What should a binder offer an arginine that sits in a strand between two leucines, with two more arginines just before them? That is the central puzzle of this site on the target, a UTRA domain-containing protein from Gammaproteobacteria. UTRA domains are best known as the ligand-sensing part of bacterial transcription regulators.

Nobody has measured binding here: every structure and every ranking below comes out of a prediction model.

Target sequence: MLRTRVGAPAKAAAALGLAEGDEVIKLRRLRLLNGSPVSLETTYIPPRFLPEPAELEHSLYALWQSRGIVPEDKHFLLKAVSCSDEVAELLNVPCGAPLLHIIQTSRNAQGEALEFSDILCRSDVYEFEVNG

Starting binder, a 72-residue minibinder: HEDEDVLIIRVDADAENLTEKEIANFLQSLVDKYLEELKEKGKKRLIIFVKLNGEDYIVTANLKGGIWDIYI

Predicted complex (target, then binder):
């Protein structure tokens, strides 16, 4: 999992209530099950909610729980997309393969945006279940 | 409280002009290398702190229900 400081891209800035180019922490990771890639996640977090790299021995949500940061309001946008060449190499799928695209925003009880996550999942191994 | 079940490795490396795929391949090779040691020691969790060209990477492998769940 890569952790780096970047200028917020337009979509992340809008979701986080920031200006484009404002400093955020970018987390990027590839998930594998028994060595097989299943998903690629890119998450943008305001720096005040994720101050130091050495603190990521556990999941982001476990770290937030330990600090009393509670994601209470979660919004999901779900799309089907065709896999780009770059992502195809990382996920070990053909270019143009159908992917499940999940865009997630989380807010605390005060309405502050905690994260903007862009998740690309192999549609042949990943299911997203929603109950009404 | 589960330190005896975790193997922690720290790696510093310098390599120029790596693509994201080449970085992923390098990180996966570290998992493959240390996963054998993890299995020999009977441990269930691997954490690798990698500094590559001054950037920080955190690599994890956890045994869950007979499946290795890996993040690189």
């Amino acid at each position: 999992m890569l952790r780096t400081r970047v200028g917020a891209p337009a979509k992340a800035a809008a979701a986080l209530g920031l200006a484009e180019g404002d400093e955020v922490i970018k987390l990027r990771r590839l998930r594998l099950l028994n060595g097989s890639p299943v998903s690629l996640e890119t998450t943008y977090i305001p720096p005040r909610f994720l101050p130091e790299p050495a603190e990521l021995e556990h999941s982001l949500y476990a770290l937030w729980q330990s600090r009393g940061i509670v994601p209470e309001d979660k919004h999901f946008l779900l799309k089907a997309v065709s896999c780009s060449d770059e992502v195809a190499e990382l996920l070990n799928v053909p270019c143009g393969a159908p992917l499940l695209h999940i865009i997630q925003t989380s807010r605390n009880a005060q309405g502050e945006a905690l994260e903007f996550s862009d998740i690309l999942c192999r549609s042949d191994v990943y299911e997203f279940e929603v109950n009404g | 409280h589960e330190d005896e079940d975790v193997l922690i490795i720290r790696v510093d490396a310098d390599a120029e002009n790596l693509t994201e795929k080449e970085i992923a391949n390098f990180l996966q090779s570290l998992v493959d290398k240390y996963l054998e040691e993890l299995k020999e020691k009977g441990k269930k969790r691997l954490i690798i702190f990698v500094k590559l060209n001054g950037e920080d990477y955190i690599v994890t492998a956890n045994l869950k229900g007979g499946i290795w769940d890996i993040y690189i």

The arginine is the target's R31, flanked by L30 and L32, with R28 and R29 nearby. In the model, the binder's strand 4 (I67 to Y71) and the loop residue I72 run along this strand. Its helix 1 reaches R28, L90 and E89, and its strand 3 meets the target's first residues, M1 to R3, and L56. Each variant below is compared with the parent sequence, the best design so far.

Variant 1: E20→Q with K21→Y

Problem: On helix 1, the binder's E20 forms a salt bridge with the target's R28 and lies against L90, though the target's acidic E86 is close. Its neighbor K21 rests on E89. What happens when both charges go?

Solution: The variant ranks worse, so the parent sequence stays. Q20 keeps a hydrogen bond to R28, and Y21 still rests on E89. A likely reason is charge: neutral side chains give up the attraction to R28 and E89.

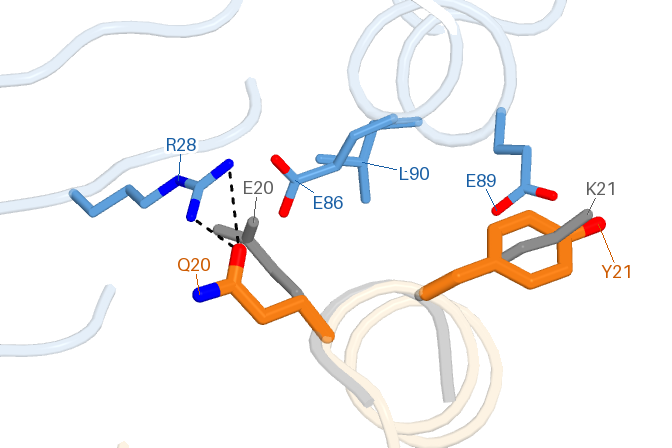
Close-up of E20→Q and K21→Y, with old side chains gray, new ones orange, and the target's R28, E86, E89 and L90 blue. Dashes in these pictures mark polar contacts in a single prediction; only those that persist from model to model count as bonds in the text.

Variant 2: E20→N with W68→Y

Problem: Now E20 becomes a shorter neutral residue. On strand 4, W68, which meets the target's N34 through its backbone, becomes tyrosine. Can the interface absorb both?

Solution: It is predicted to bind far worse, and the parent sequence is kept. The model settles on no reliable placement, so there are no new contacts to read. Losing the charge opposite R28 may contribute, but the two changes cannot be separated.

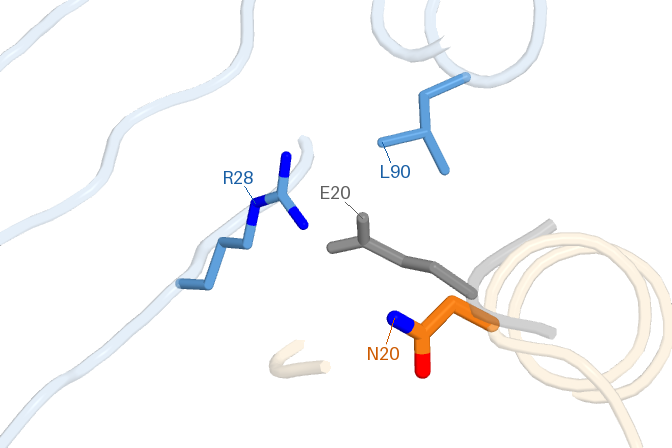
Close-up of E20→N, with the target's R28 and L90.

Variant 3: F49→I with Y71→R

Problem: F49, on strand 2, has no steady contact with the target. Y71, on strand 4, lies over R29 and R31 and hydrogen-bonds to R31. Would an arginine serve as well at 71?

Solution: This variant ranks far worse and is set aside, again without a trustworthy pose. The probable trouble is like charge, since R71 would bring a positive group toward two positive target residues.

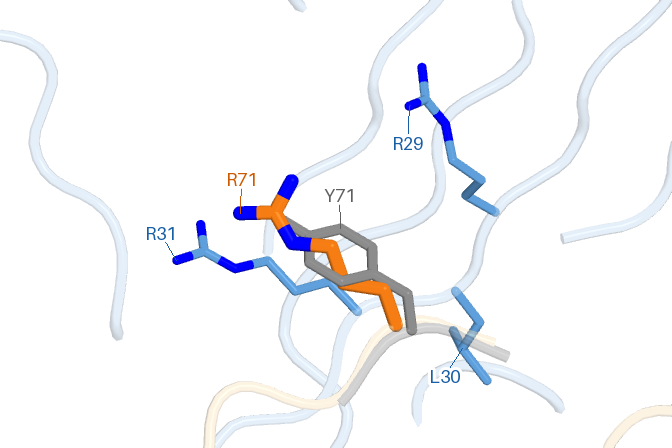
Close-up of Y71→R, with the target's R29, L30 and R31.

Variant 4: E20→L, A24→E and E55→Q

Problem: E20 is still the salt-bridge partner of R28. One turn along the helix, A24 only grazes L90. On strand 3, E55 rests on the target's L2. What if the helix's acid moves, in effect, from 20 to 24?

Solution: The predicted binding is far worse, and the parent sequence stands. L20 makes only slight contact with E86, while E24 lies against L30 and L90, and Q55 touches L2 and T4 lightly. Q28 also loses its hydrogen bond to the backbone of G35. The new acid seems poorly matched, being charged but set against leucines.

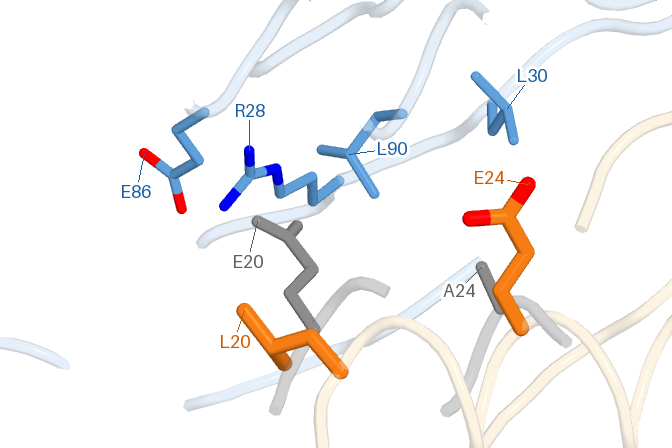
Close-up of E20→L and A24→E, with the target's R28, L30, E86 and L90.

Variant 5: A24→F with I70→E

Problem: A24 becomes a large aromatic residue. On strand 4, I70 pairs with L32 through its backbone and covers it with its side chain. Does an acid belong there?

Solution: The variant ranks level with the parent sequence, which is retained. F24 reaches L30, L40 and L90. E70 keeps both contacts with L32 and adds a hydrogen bond to the backbone of G35. Elsewhere, E20 no longer touches L90 and D56 drops its backbone bond to R3, so gains and losses may roughly cancel.

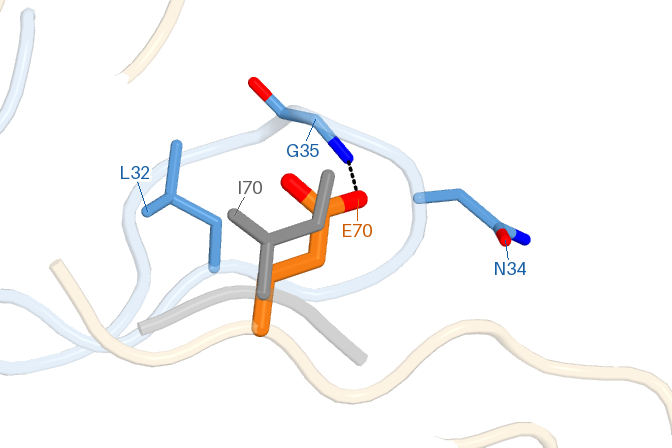
Close-up of I70→E, with the target's L32, N34 and G35.

Variant 6: Q28→W, D56→Q and I72→V

Problem: Q28, on helix 1, hydrogen-bonds to the backbone of G35. D56, on strand 3, pairs with R3 backbone to backbone. I72, in the final loop, pairs with L30 and covers L30 and L32. How much can change at once?

Solution: Not this much: the variant is predicted to bind far worse, and the parent sequence continues. No dependable pose emerges. Tryptophan's bulk in place of Q28 is one plausible cause, but nothing here isolates it.

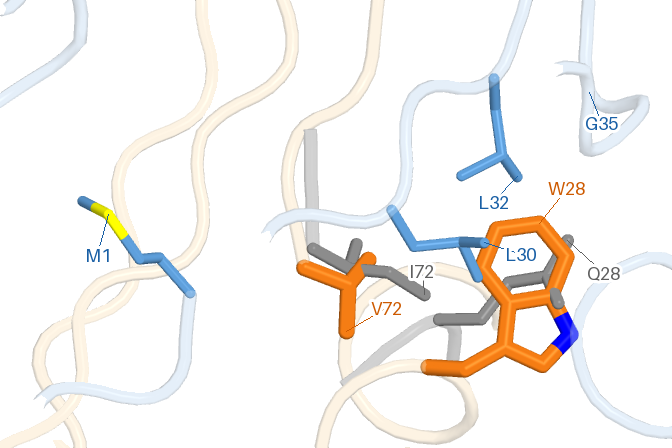
Close-up of Q28→W and I72→V, with the target's M1, L30, L32 and G35.

Variant 7: V31→A, I58→L and I70→Q

Problem: V31, on helix 1, has no steady target contact. I58, on strand 3, pairs with M1 and rests on L56. I70 covers L32. What do a trim, a reshaping and a polar swap add up to?

Solution: About the same ranking, so the parent sequence remains. L58 now touches M1 as well as L56, and Q70 keeps L32 while hydrogen-bonding to the backbone of G35. The contacts look slightly richer, and they do not explain why the ranking stays flat.

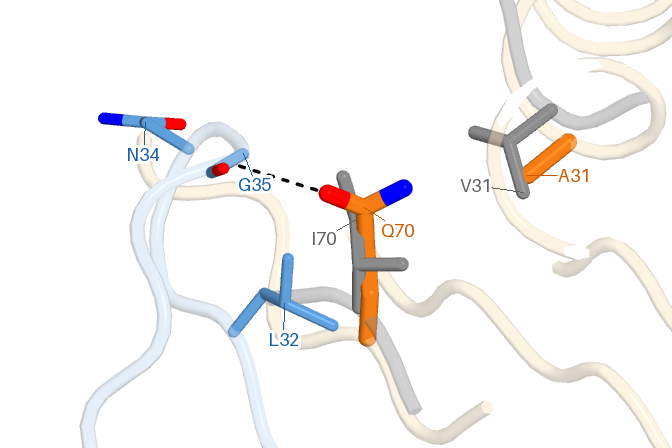
Close-up of V31→A and I70→Q, with the target's L32, N34 and G35.

Variant 8: F49→Y, Y57→W and Y71→D

Problem: F49 is still idle, Y57 on strand 3 rests on L2, and Y71 covers R29 and R31. If arginine is a poor choice at 71, is an acid the answer?

Solution: The variant ranks worse and is not carried forward. D71 does form a salt bridge with R29, Y49 hydrogen-bonds to E57, and W57 touches M1 and L2. But D71 loses the tyrosine's contact with R31, perhaps because so small a side chain covers less.

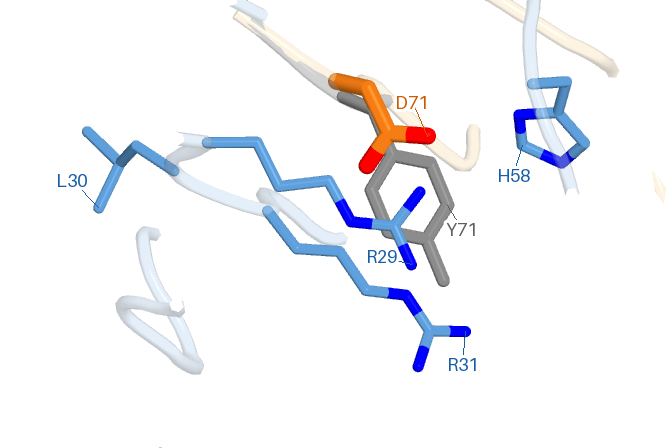
Close-up of Y71→D, with the target's R29, L30, R31 and H58.

Variant 9: K21→H with I70→W

Problem: K21 rests on the acidic E89, and I70 covers L32. Would aromatic rings do better at both places?

Solution: They are predicted to bind far worse, and the parent sequence is unchanged. The model gives no placement worth reading. Tryptophan may simply be too bulky where isoleucine sat, though the histidine could share the blame.

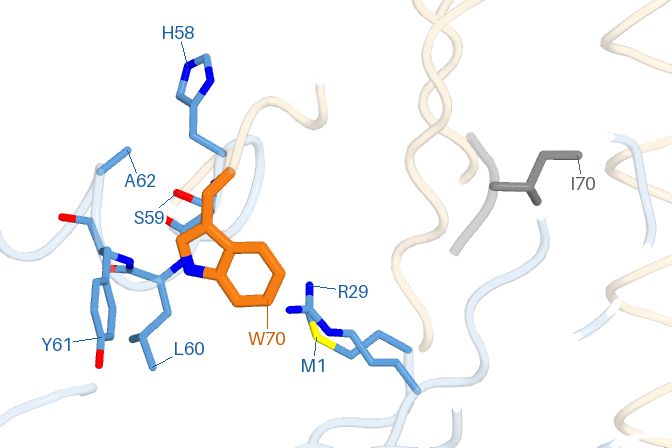
Close-up of I70→W, laid onto the parent's pose, with the target's M1, R29, H58, S59, L60, Y61 and A62.

Variant 10: I47→T, F49→Y and I72→L

Problem: I47 and F49, both on strand 2, have no steady target contact. I72 pairs with L30 and covers L30 and L32. Can idle positions be put to work?

Solution: This variant ranks better and becomes the new parent sequence. Y49 hydrogen-bonds to E57 and rests on it, while T47 stays out of contact. L72 keeps its leucine contacts and adds a backbone bond to M1. The tyrosine's hydroxyl, absent from phenylalanine, probably helps, but the credit belongs to the set.

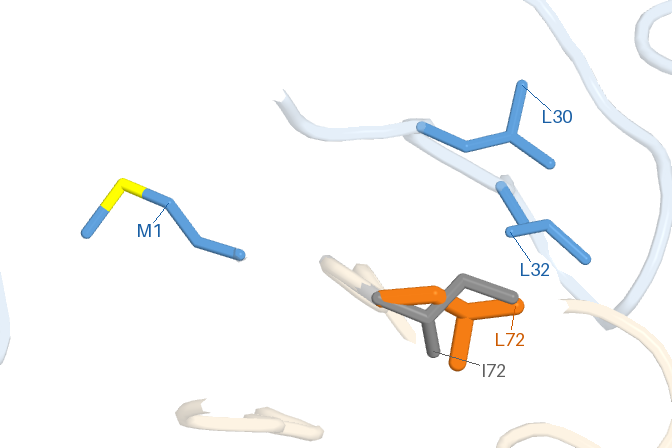
Close-up of I72→L, with the target's M1, L30 and L32.

Variant 11: H1→D, R10→P and I58→E

Problem: H1 and R10 lie away from the target. I58 pairs with M1 and rests on M1, R3 and E57. Will an acid do there?

Solution: The ranking barely moves, so the parent sequence holds. E58 keeps the backbone bond to M1 but loses the side-chain contacts, and Y49 loses its hydrogen bond to E57. An acid near E57 is an awkward match in charge, yet the contacts do not show what offsets these losses.

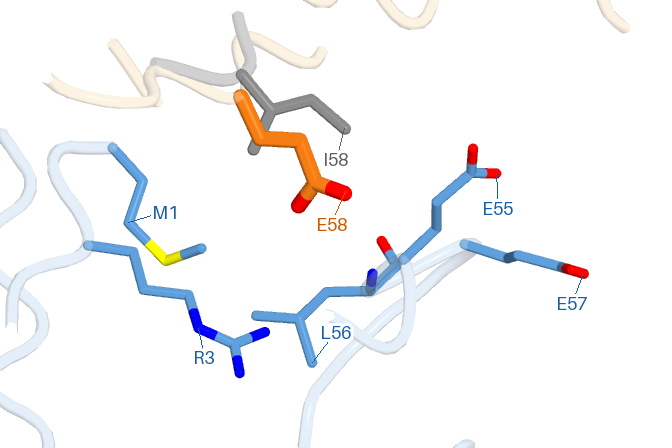
Close-up of I58→E, with the target's M1, R3, E55, L56 and E57.

Variant 12: T47→V with L72→I

Problem: T47 is out of contact. L72 pairs with M1 and L30 and covers L30 and L32. Is the branched isoleucine as good at 72?

Solution: The pair is predicted to bind worse, and the parent sequence stays. I72 keeps L30 and L32 but loses the bond to M1, while V47 only brushes E57. R45 gains hydrogen bonds to H58 and the backbone of E57, evidently without making up the difference.

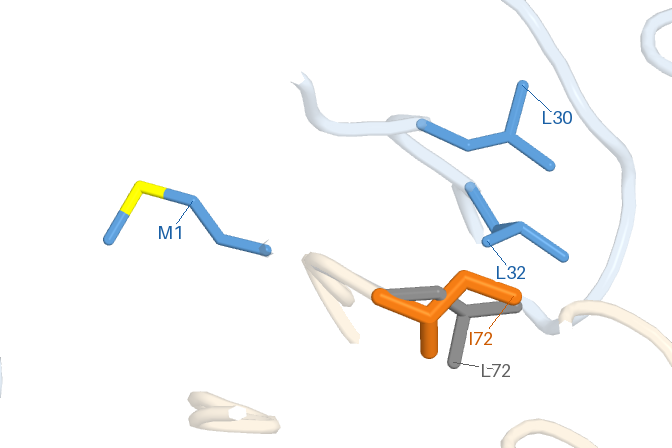
Close-up of L72→I, with the target's M1, L30 and L32.

Variant 13: I58→L with W68→I

Problem: I58 touches M1, R3 and E57. W68 meets N34 only through its backbone. What follows if both become plain aliphatic residues?

Solution: The variant ranks better and becomes the parent sequence. The whole pose shifts: L58 now rests on L2 and L56, and I68 pairs with L32 instead of N34. Leucine against leucine is a good oily match, but the shift prevents crediting either change alone.

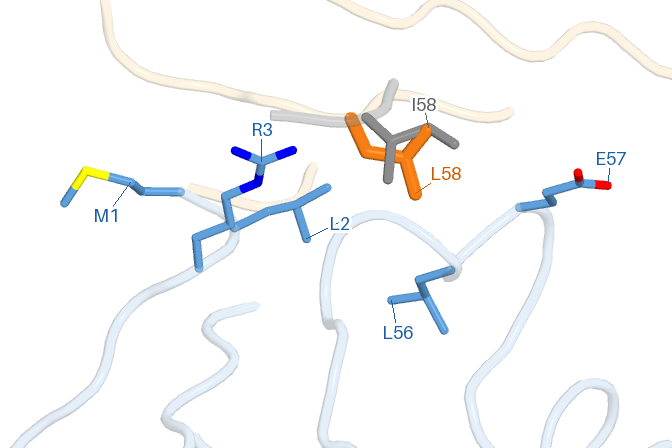
Close-up of I58→L, with the target's M1, L2, R3, L56 and E57.

Variant 14: H1→S, V6→T and I70→Q

Problem: H1 is idle and V6, on strand 1, barely meets H58. In the shifted pose, I70 pairs with L30 and still covers L32. Is glutamine still tolerated at 70?

Solution: The variant ranks far worse, and the parent sequence is kept. With no reliable pose, the cause stays open; a polar side chain against L32 is one candidate.

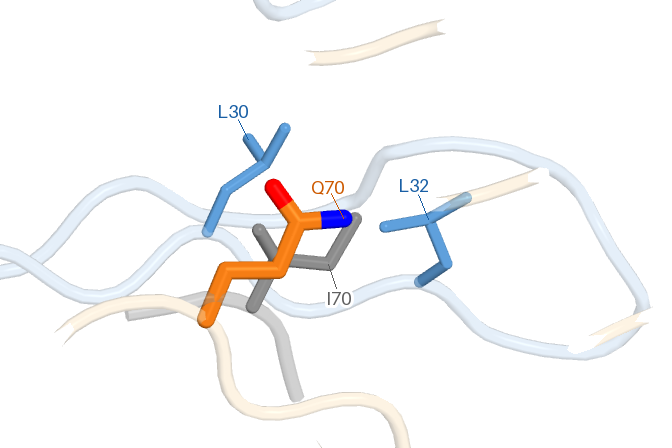
Close-up of I70→Q, laid onto the parent's pose, with the target's L30 and L32.

Variant 15: K21→L, E55→W and L58→I

Problem: K21 now rests on E89 and hydrogen-bonds to N92. E55 lies against M1, and L58 against L2 and L56. Can oilier or bulkier residues replace them?

Solution: Predicted binding is far worse, so the parent sequence stands. L21 keeps E89 but cannot hydrogen-bond to N92 through its side chain. W55 moves to L2 and R3, and I58 only skims P53, A54 and L56. Losing lysine's charge beside E89 probably hurts, as one part of a wider loss.

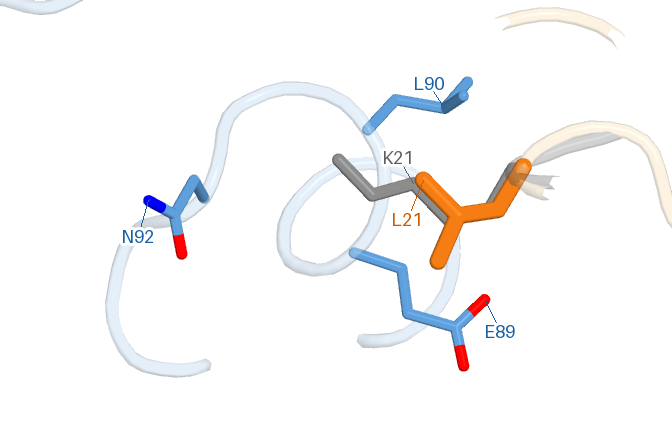
Close-up of K21→L, with the target's E89, L90 and N92.

Variant 16: F26→Y with I70→Q

Problem: F26, on helix 1, has no steady target contact, and I70 covers L32. With a different companion, how does glutamine fare at 70?

Solution: Far worse in the ranking, again with no settled pose, and the parent sequence is unchanged. The polar swap over L32 is again a suspect, though F26→Y was never tried apart from it.

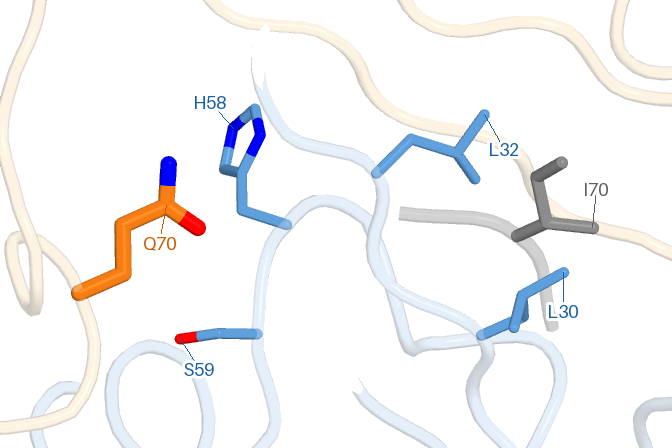
Close-up of I70→Q, laid onto the parent's pose, with the target's L30, L32, H58 and S59.

The best design is therefore the one from variant 13, carrying I47→T, F49→Y, I58→L, W68→I and I72→L. It is predicted to bind far better than the starting binder.

Final binder sequence: HEDEDVLIIRVDADAENLTEKEIANFLQSLVDKYLEELKEKGKKRLTIYVKLNGEDYLVTANLKGGIIDIYL

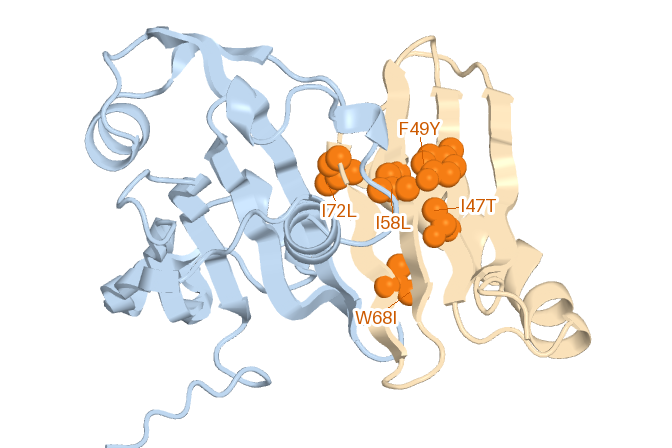
The whole final complex, with the target pale blue, the binder pale orange, and side chains that differ from the start shown as orange spheres.

What this target wants from a binder

The predictions favor acids facing the arginines: E20 at R28, and D69, never varied, at R29 and R31. Every variant that replaced E20 ranks worse, though never with that change alone. The same holds for K21, the lysine beside E89.

At 71, tyrosine is favored over arginine or aspartate. At 70, isoleucine over L32 is the safest choice: glutamate and glutamine ranked level in the early pose, but glutamine's two later variants fell far behind, and so did tryptophan's. Leucine at 58 and 72 suits the oily patch of L2, L56, L30 and L32, although 58 also accepted glutamate without a clear penalty in the earlier pose. Tyrosine at 49 gives E57 a partner, but did not rescue the variant with Y71→D.

What to avoid, on this evidence, is positive charge at 71, loss of charge at 20 or 21, and tryptophan at 28, 55 or 70. Most of these cautions rest on combined changes, so single changes would be the natural next test.